Researcher: The target is a bacterial Rieske domain-containing protein, possibly just one domain of it: MDHVKMAHVSEFQEERYKTITLLGRHIGIFRRDDGSFFAVEISCKHQGANLLAGYHGGTIVACPRHYWQYDLESGHCLNHESVPLRHYGVRREGDDILVTITPVD

The starting design is a minibinder of 87 residues: QSEFEREVLRELRAFGLEEEYLRSPVDPNDPRQVFFPGGAAPRRFASAEEAIAFLERQVEIFASFGEPLEHMKRLFELQLARVRELQ

Folding the sequences together gives this model.
Amino acid sequence: MDHVKMAHVSEFQEERYKTITLLGRHIGIFRRDDGSFFAVEISCKHQGANLLAGYHGGTIVACPRHYWQYDLESGHCLNHESVPLRHYGVRREGDDILVTITPVD
Amino acid sequence: QSEFEREVLRELRAFGLEEEYLRSPVDPNDPRQVFFPGGAAPRRFASAEEAIAFLERQVEIFASFGEPLEHMKRLFELQLARVRELQ
């Protein structure tokens, strides 16, 4: 599976996340408390709004348009019938953080 | 238009979502239906008890966002009180 370097671990010292665009998709890379990482799409499944607009931390976000709630780690929408957010594979090579170019789920 | 519906519209005004409620087929007298913005149809539950559990969780989650989403919290508090009243 193809991976692309999209981040460096030093970028997560103060902010625990970074947003990237990969093949036209908006993806958030998040650092967990244990130092591991995950990557998840951050466009609302309803109308494509940025789920991290006004983001203050944590794993539950609310879309700014109609307040659909997602658990970023599981991808599940908590308050509507929706397909889940898709995840991308994350791999470390030293201090480089690589992300798959297609979803893994 | 009942007093419940007027209160719901008042809270939705904070987000410009009144038209979505007015177009919704939600039945405010059915304790198993809950209005939620952005959906074509109301959320439907198998029982009033399931609707209450959902509404309690929504109030809790929206409360955790603080003042920016206070009117959304109040929207779900109104619906929670309504469902409890209809039992």

Where do the two meet?

Modeller: All the structures and binding outcomes here are computed, and none is measured. The binder sits against strands and loops of the target that include I60 to A62, H66 to Q69, N79, H80 and H46.

The target's Y67 is surrounded by the binder's F15, F62, L69 and M72. Along the binder's third helix, F54, Q58, I61 and F62 meet the target's N79 or Q69, and F65 lies on the target's I60, V61 and A62. A binder loop carrying F36, P37, G38 and R43 adds packing and hydrogen bonds, while the binder's E20 hydrogen-bonds to the target's H66.

Researcher: What does M72T, in the binder's fourth helix, do?

Modeller: Predicted binding is much weaker. M72 rests against the target's Y67, whereas the threonine variant has no reliable placement on the target. A short, branched, partly polar side chain probably cannot reach across the ring as methionine does.

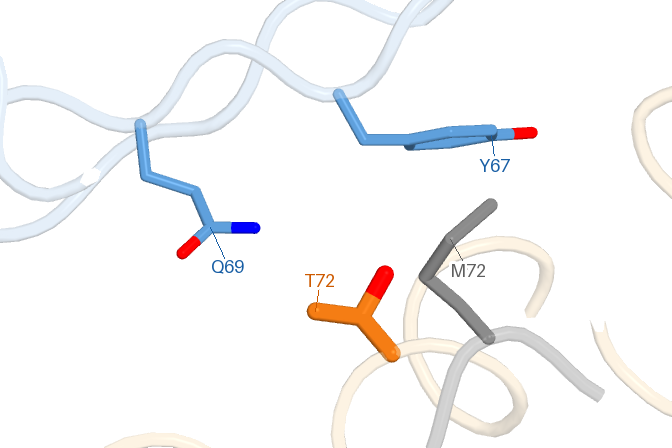
Close-up of M72T, with the old side chain in gray, the new one in orange and the target's Y67 and Q69 in blue. In every panel, a dashed line is a polar contact in that particular model; the text counts only contacts that most of the models share.

Researcher: And M72D, at the same position?

Modeller: Again predicted binding is much weaker, and the binder's position is uncertain. Aspartate puts a charge where methionine offers the target's Y67 a nonpolar surface. Both replacements are shorter and more polar, which suggests a need for hydrophobic reach. M72 stays.

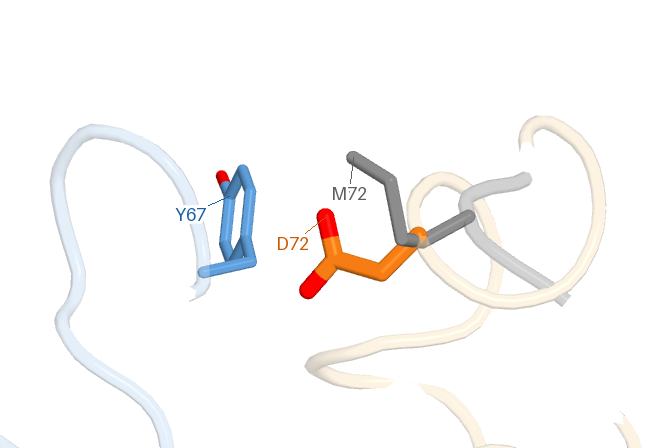
M72D beside the target's Y67, with the variant laid onto the earlier design's pose.

Researcher: How does F15Y, in the first helix, fare?

Modeller: Predicted binding is stronger, making this the best design so far. Tyrosine keeps phenylalanine's contact with the target's Y67, and the binder's E20 now also packs against the target's H66. The added hydroxyl has no evident hydrogen-bond partner on the target, so the contacts explain the gain only partly. Y15 carries forward.

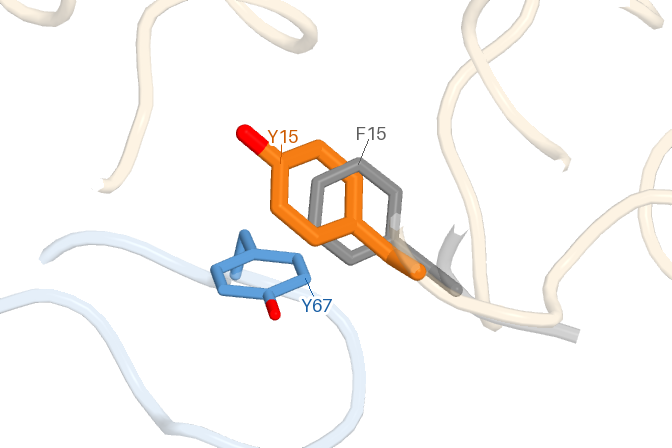
F15Y with the target's Y67.

Researcher: What about F62V, in the third helix?

Modeller: It makes predicted binding much weaker than for the best design so far. F62 lies against the target's Y67, and with valine no dependable complex emerges. Removing the ring probably leaves a gap in the cluster around that tyrosine.

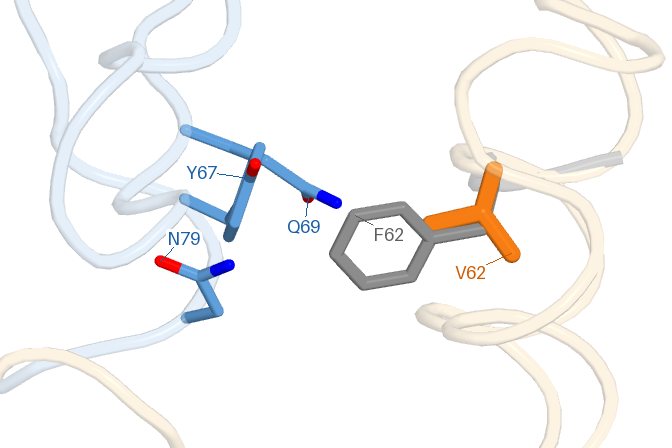
F62V overlaid on the earlier design's pose, with the target's Y67, Q69 and N79.

Researcher: And its neighbour, with I61T?

Modeller: Much weaker predicted binding here too. I61 packs against the target's Q69, while the variant cannot be placed with confidence. Threonine keeps the branching but is smaller and carries a hydroxyl, so lost nonpolar surface is a likely cause. Even a polar partner like glutamine has methylene groups to pack against.

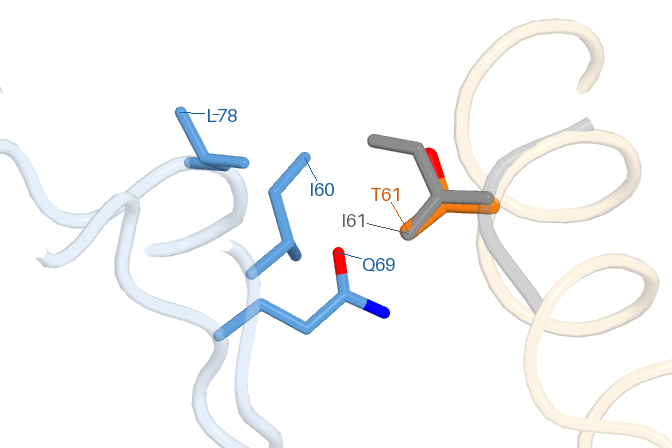
I61T near the target's I60, Q69 and L78.

Researcher: What happens with L17F, in the second helix?

Modeller: Predicted binding is weaker. Leucine touches the target's Y67, and phenylalanine touches both Y67 and H66, but the binder's E20 loses its hydrogen bond and packing with that histidine. The larger ring seems to gain its extra contact at a neighbour's expense.

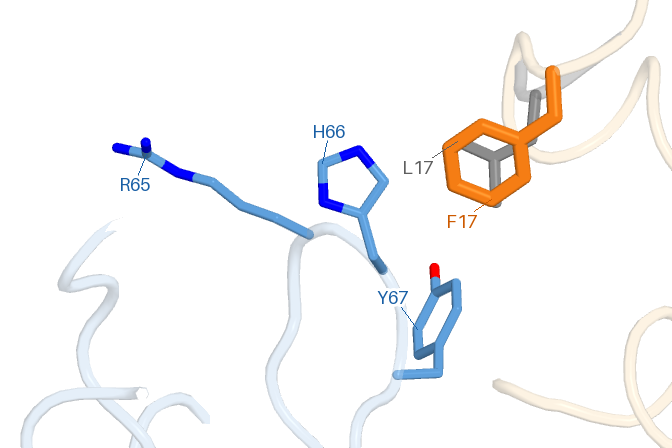
L17F with the target's R65, H66 and Y67.

Researcher: How does the loop mutation R43K turn out?

Modeller: Predicted binding becomes much weaker. In the best design so far R43 only grazes the target's N79 and H80, yet the lysine variant has no trustworthy docked arrangement. In the starting design R43 hydrogen-bonds to the backbone of N79, so arginine's reach and flat guanidinium group may matter beyond the charge that lysine shares.

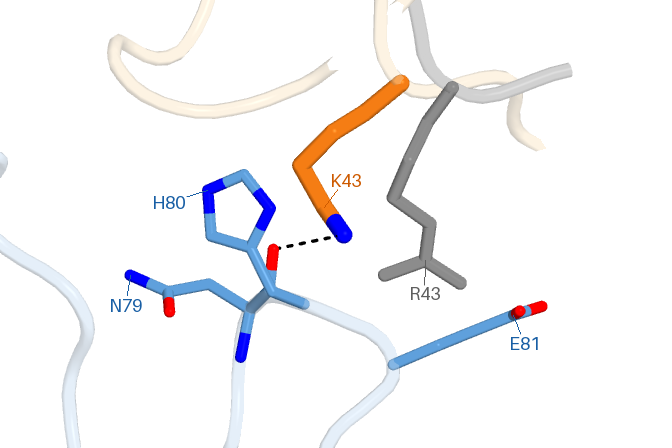
R43K beside the target's N79, H80 and E81.

Researcher: Back in the second helix, what does L17N do?

Modeller: It gives much weaker predicted binding. Asparagine is close to leucine in size, but its amide is presumably a poor substitute for hydrocarbon against the target's Y67, and the variant's contacts are unresolved. Together with L17F, this points to a medium-sized hydrophobic residue, and leucine stays.

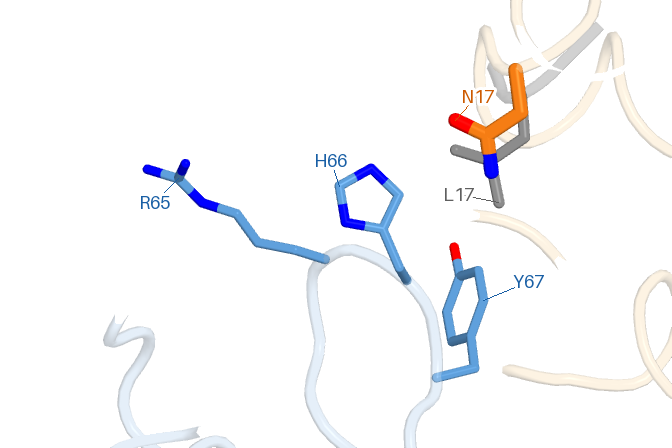
L17N near the target's R65, H66 and Y67.

Researcher: What about F36Y, in the binder's loop?

Modeller: Predicted binding is much weaker. F36 sits among the target's Y67, W68, N79 and H80, and the tyrosine variant finds no convincing position. With neighbours that close, there may be no room for a hydroxyl. The same substitution helps at binder position 15, so its effect depends on the surroundings.

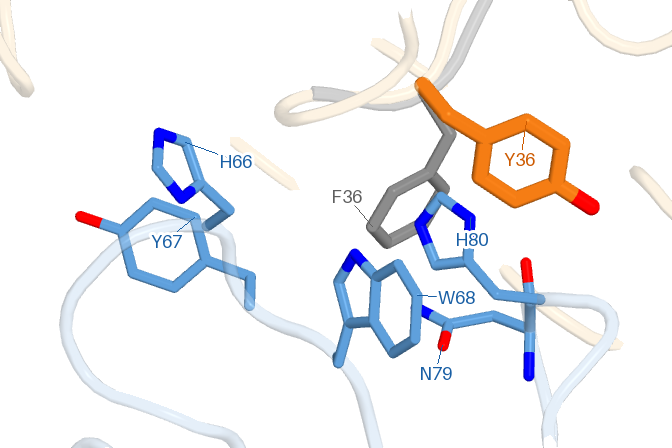
F36Y among the target's H66, Y67, W68, N79 and H80.

Researcher: And P37H, one residue along?

Modeller: The variant has weaker predicted binding. P37 rests on the target's H66 and makes backbone hydrogen bonds to W68 and H80. Histidine packs against the target's H66 and Y67 but lacks those bonds. The binder's G38 also loses its backbone bond to the target's H46, and E20 its packing on H66, suggesting that the loop sits less well.

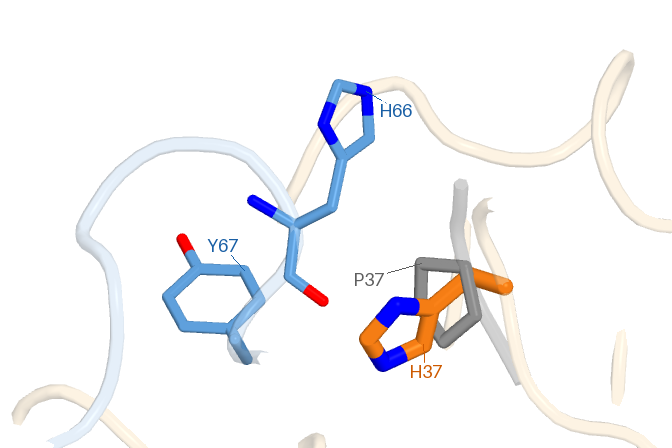
P37H with the target's H66 and Y67.

Researcher: What comes of F62Y?

Modeller: Much weaker predicted binding, with no well-defined complex. Tyrosine keeps the ring that meets the target's Y67, but its hydroxyl may be crowded or buried without a partner. Since valine also fares badly, this position appears to favor a large and wholly nonpolar side chain.

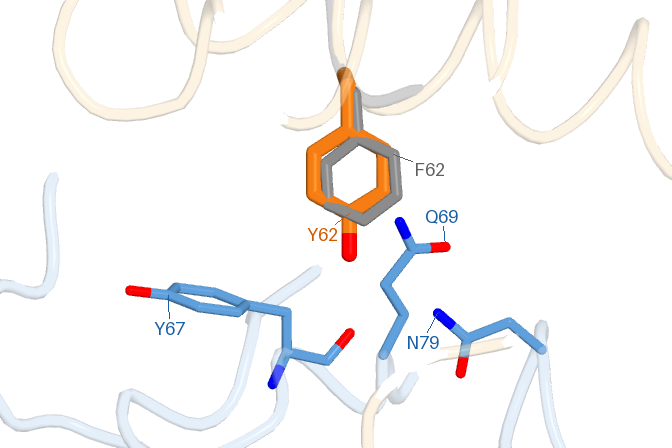
F62Y laid onto the earlier design's pose, beside the target's Y67, Q69 and N79.

Researcher: How does Q58D, in the third helix, compare?

Modeller: Its predicted binding is much weaker. Q58 hydrogen-bonds to the target's Q69 and N79 and also packs against N79, whereas the variant's placement is unreliable. Aspartate is shorter and its charged side chain cannot donate a hydrogen bond, so it probably cannot pair with those amides in the same way.

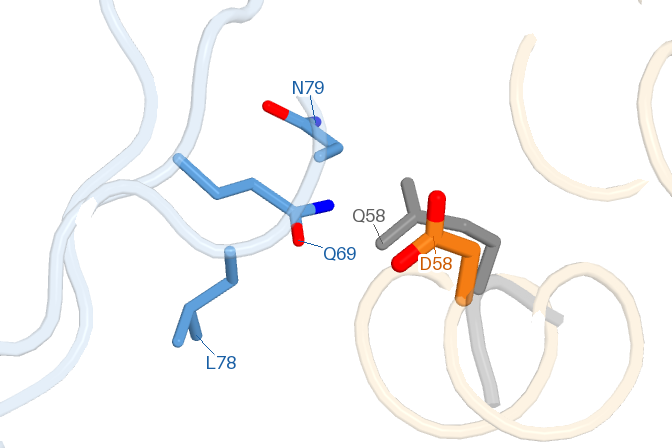
Q58D superimposed on the earlier design's pose, with the target's Q69, L78 and N79.

Researcher: What does F36V do?

Modeller: Predicted binding is much stronger. Valine keeps the contacts with the target's N79 and H80 and gives up those with Y67 and W68. Elsewhere, the binder's I61 gains the target's I60, and F65 gains the target's Y55 and H56. A smaller loop residue may let the third helix settle onto those strands.

The gain comes despite the loss of hydrogen bonds from the binder's P37 to the target's W68 and from Q58 to the target's N79, along with E20's packing on H66. The best design so far now carries Y15 and V36.

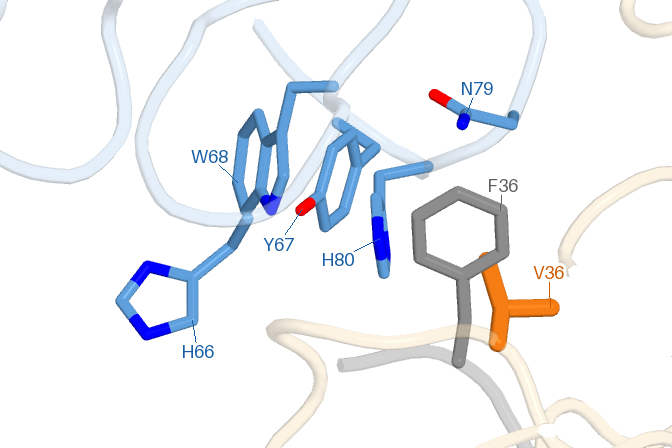
F36V among the target's H66, Y67, W68, N79 and H80.

Researcher: On that background, what about Q58T?

Modeller: Predicted binding turns much weaker. Glutamine still hydrogen-bonds to the target's Q69, but threonine makes no lasting contact with the target, and the binder's R43 loses its bond to the backbone of the target's N79. Like aspartate, threonine is probably too short to span the gap.

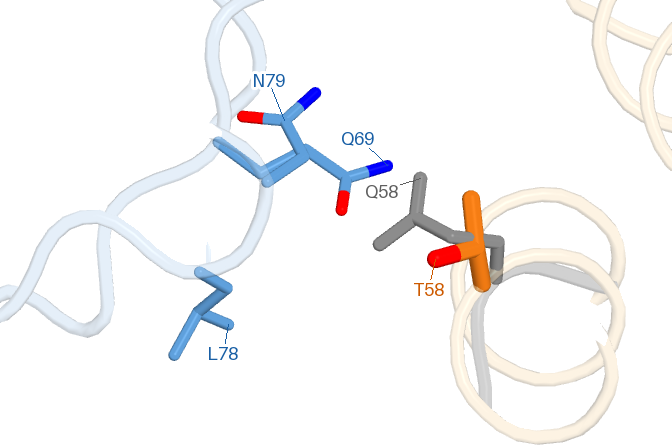
Q58T with the target's Q69, L78 and N79.

Researcher: And G38E, in the loop?

Modeller: That mutation leaves predicted binding much weaker. Glycine's backbone hydrogen bond to the target's H46 gives way to glutamate packing against H66, and the binder's F62 loses touch with the target's Y67. Glycine fits tight spaces and allows unusual backbone angles, and this loop may need either property.

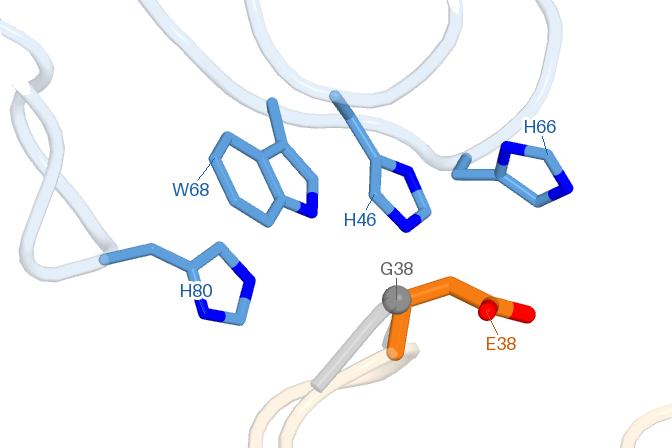
G38E near the target's H46, H66, W68 and H80.

Researcher: What is the result of S64L, in the third helix?

Modeller: Stronger predicted binding, so L64 joins Y15 and V36 in the best design so far. Serine just brushes the target's G57, while leucine lightly touches H56, G57 and I60. The binder's P37 gains packing on the target's Y67, and G38 switches its backbone bond from the target's H46 to W68. Meanwhile the binder's I61 and F62 lose contact with the target's Q69 and Y67, respectively.

Leucine favors a helix more than serine does and adds nonpolar surface. Either could help, but such light contacts do not settle the cause.

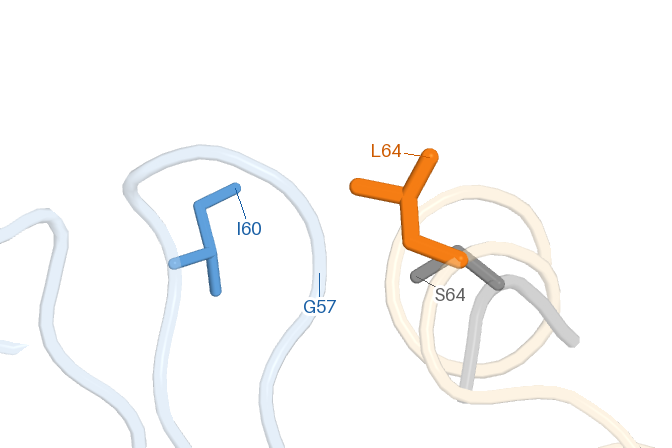
S64L beside the target's G57 and I60.

Researcher: How does I61L fare?

Modeller: Predicted binding is about the same. Isoleucine now lies against the target's I60 and L78, and leucine against Q69 and L78. The binder's L64 picks up packing on the target's I60, while P37 loses it on Y67. Given the threonine result, hydrophobic bulk seems to matter more here than exact shape. I61 is retained.

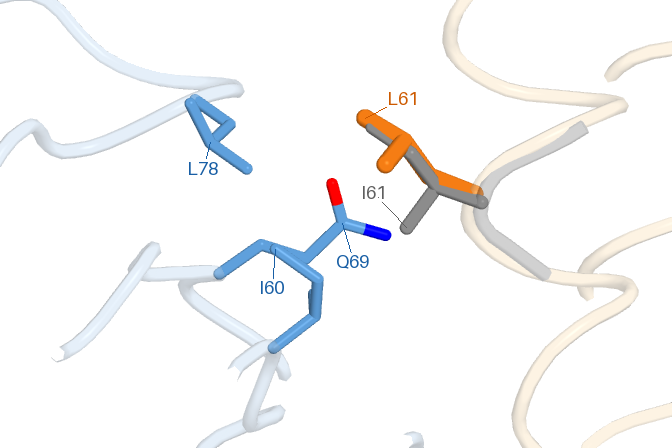
I61L with the target's I60, Q69 and L78.

Researcher: What happens with V36F, which restores the starting residue?

Modeller: Predicted binding is weaker. Phenylalanine keeps valine's contacts with the target's N79 and H80 and adds Y67, and the binder's I61 and F62 regain the target's Q69 and Y67. However, the binder's Y15 and L17 come off Y67, and P37 loses its backbone bond to the target's H80. This supports the idea that bulk here changes how the rest of the binder sits. V36 stays.

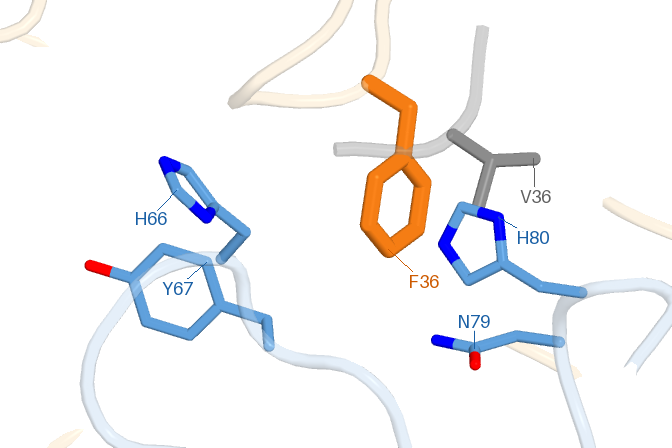
V36F among the target's H66, Y67, N79 and H80.

Researcher: And P37L?

Modeller: Predicted binding is essentially unchanged. Like proline, leucine packs against the target's Y67 and makes a backbone hydrogen bond to H80, although the binder's Y15 and L69 lose contact with Y67. Keeping that bond may be what separates leucine from histidine, though the two mutations are on different backgrounds. P37 is kept.

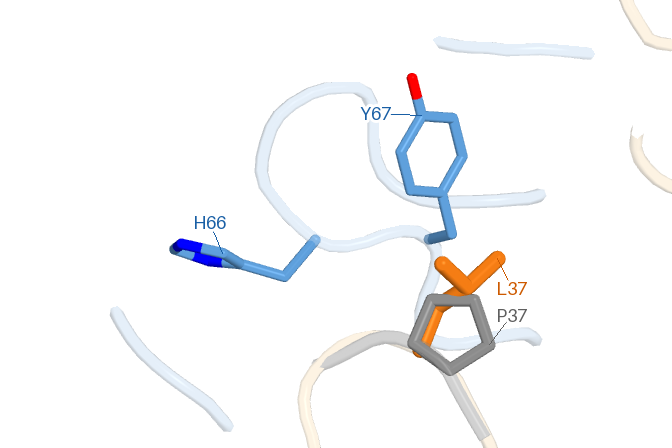
P37L beside the target's H66 and Y67.

Researcher: Which design is best overall?

Modeller: The one combining F15Y, F36V and S64L. Its predicted binding is much stronger than the starting design's, and its interface is modelled with confidence. Its sequence is: QSEFEREVLRELRAYGLEEEYLRSPVDPNDPRQVFVPGGAAPRRFASAEEAIAFLERQVEIFALFGEPLEHMKRLFELQLARVRELQ

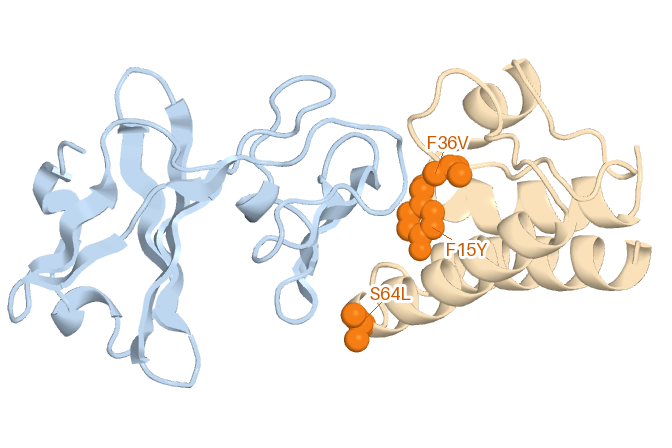
The whole final complex, with the target in pale blue, the binder in pale orange and the side chains changed by F15Y, F36V and S64L as orange spheres.

Researcher: So what does this target want from a binder?

Modeller: The predictions favor a largely hydrophobic cradle for the target's Y67, formed by the binder's Y15, L17, P37, L69 and M72. They prefer tyrosine to phenylalanine at 15, a medium aliphatic residue at 17 and a long nonpolar one at 72. Phenylalanine is preferred to valine or tyrosine at 62, although it makes no steady target contact in the final design.

Along the third helix, they favor glutamine at 58 to reach the target's Q69, isoleucine or leucine at 61 against the target's L78, and leucine over serine at 64. The binder's F65 covers the target's Y55 to G57 and I60 to A62, P68 and L69 meet the target's Y55, and F54 meets its N79, but no variant probes those four binder positions.

In the binder's loop, they favor a compact valine at 36 against the target's N79 and H80. Proline or leucine at 37 and glycine at 38 support backbone hydrogen bonds to the target's H80 and W68, and arginine at 43 reaches the backbone of the target's N79.

They disfavor short polar residues at binder positions 17, 61 and 72, aromatic rings at 17 and 36, a shorter side chain at 58, histidine at 37, glutamate at 38 and lysine at 43.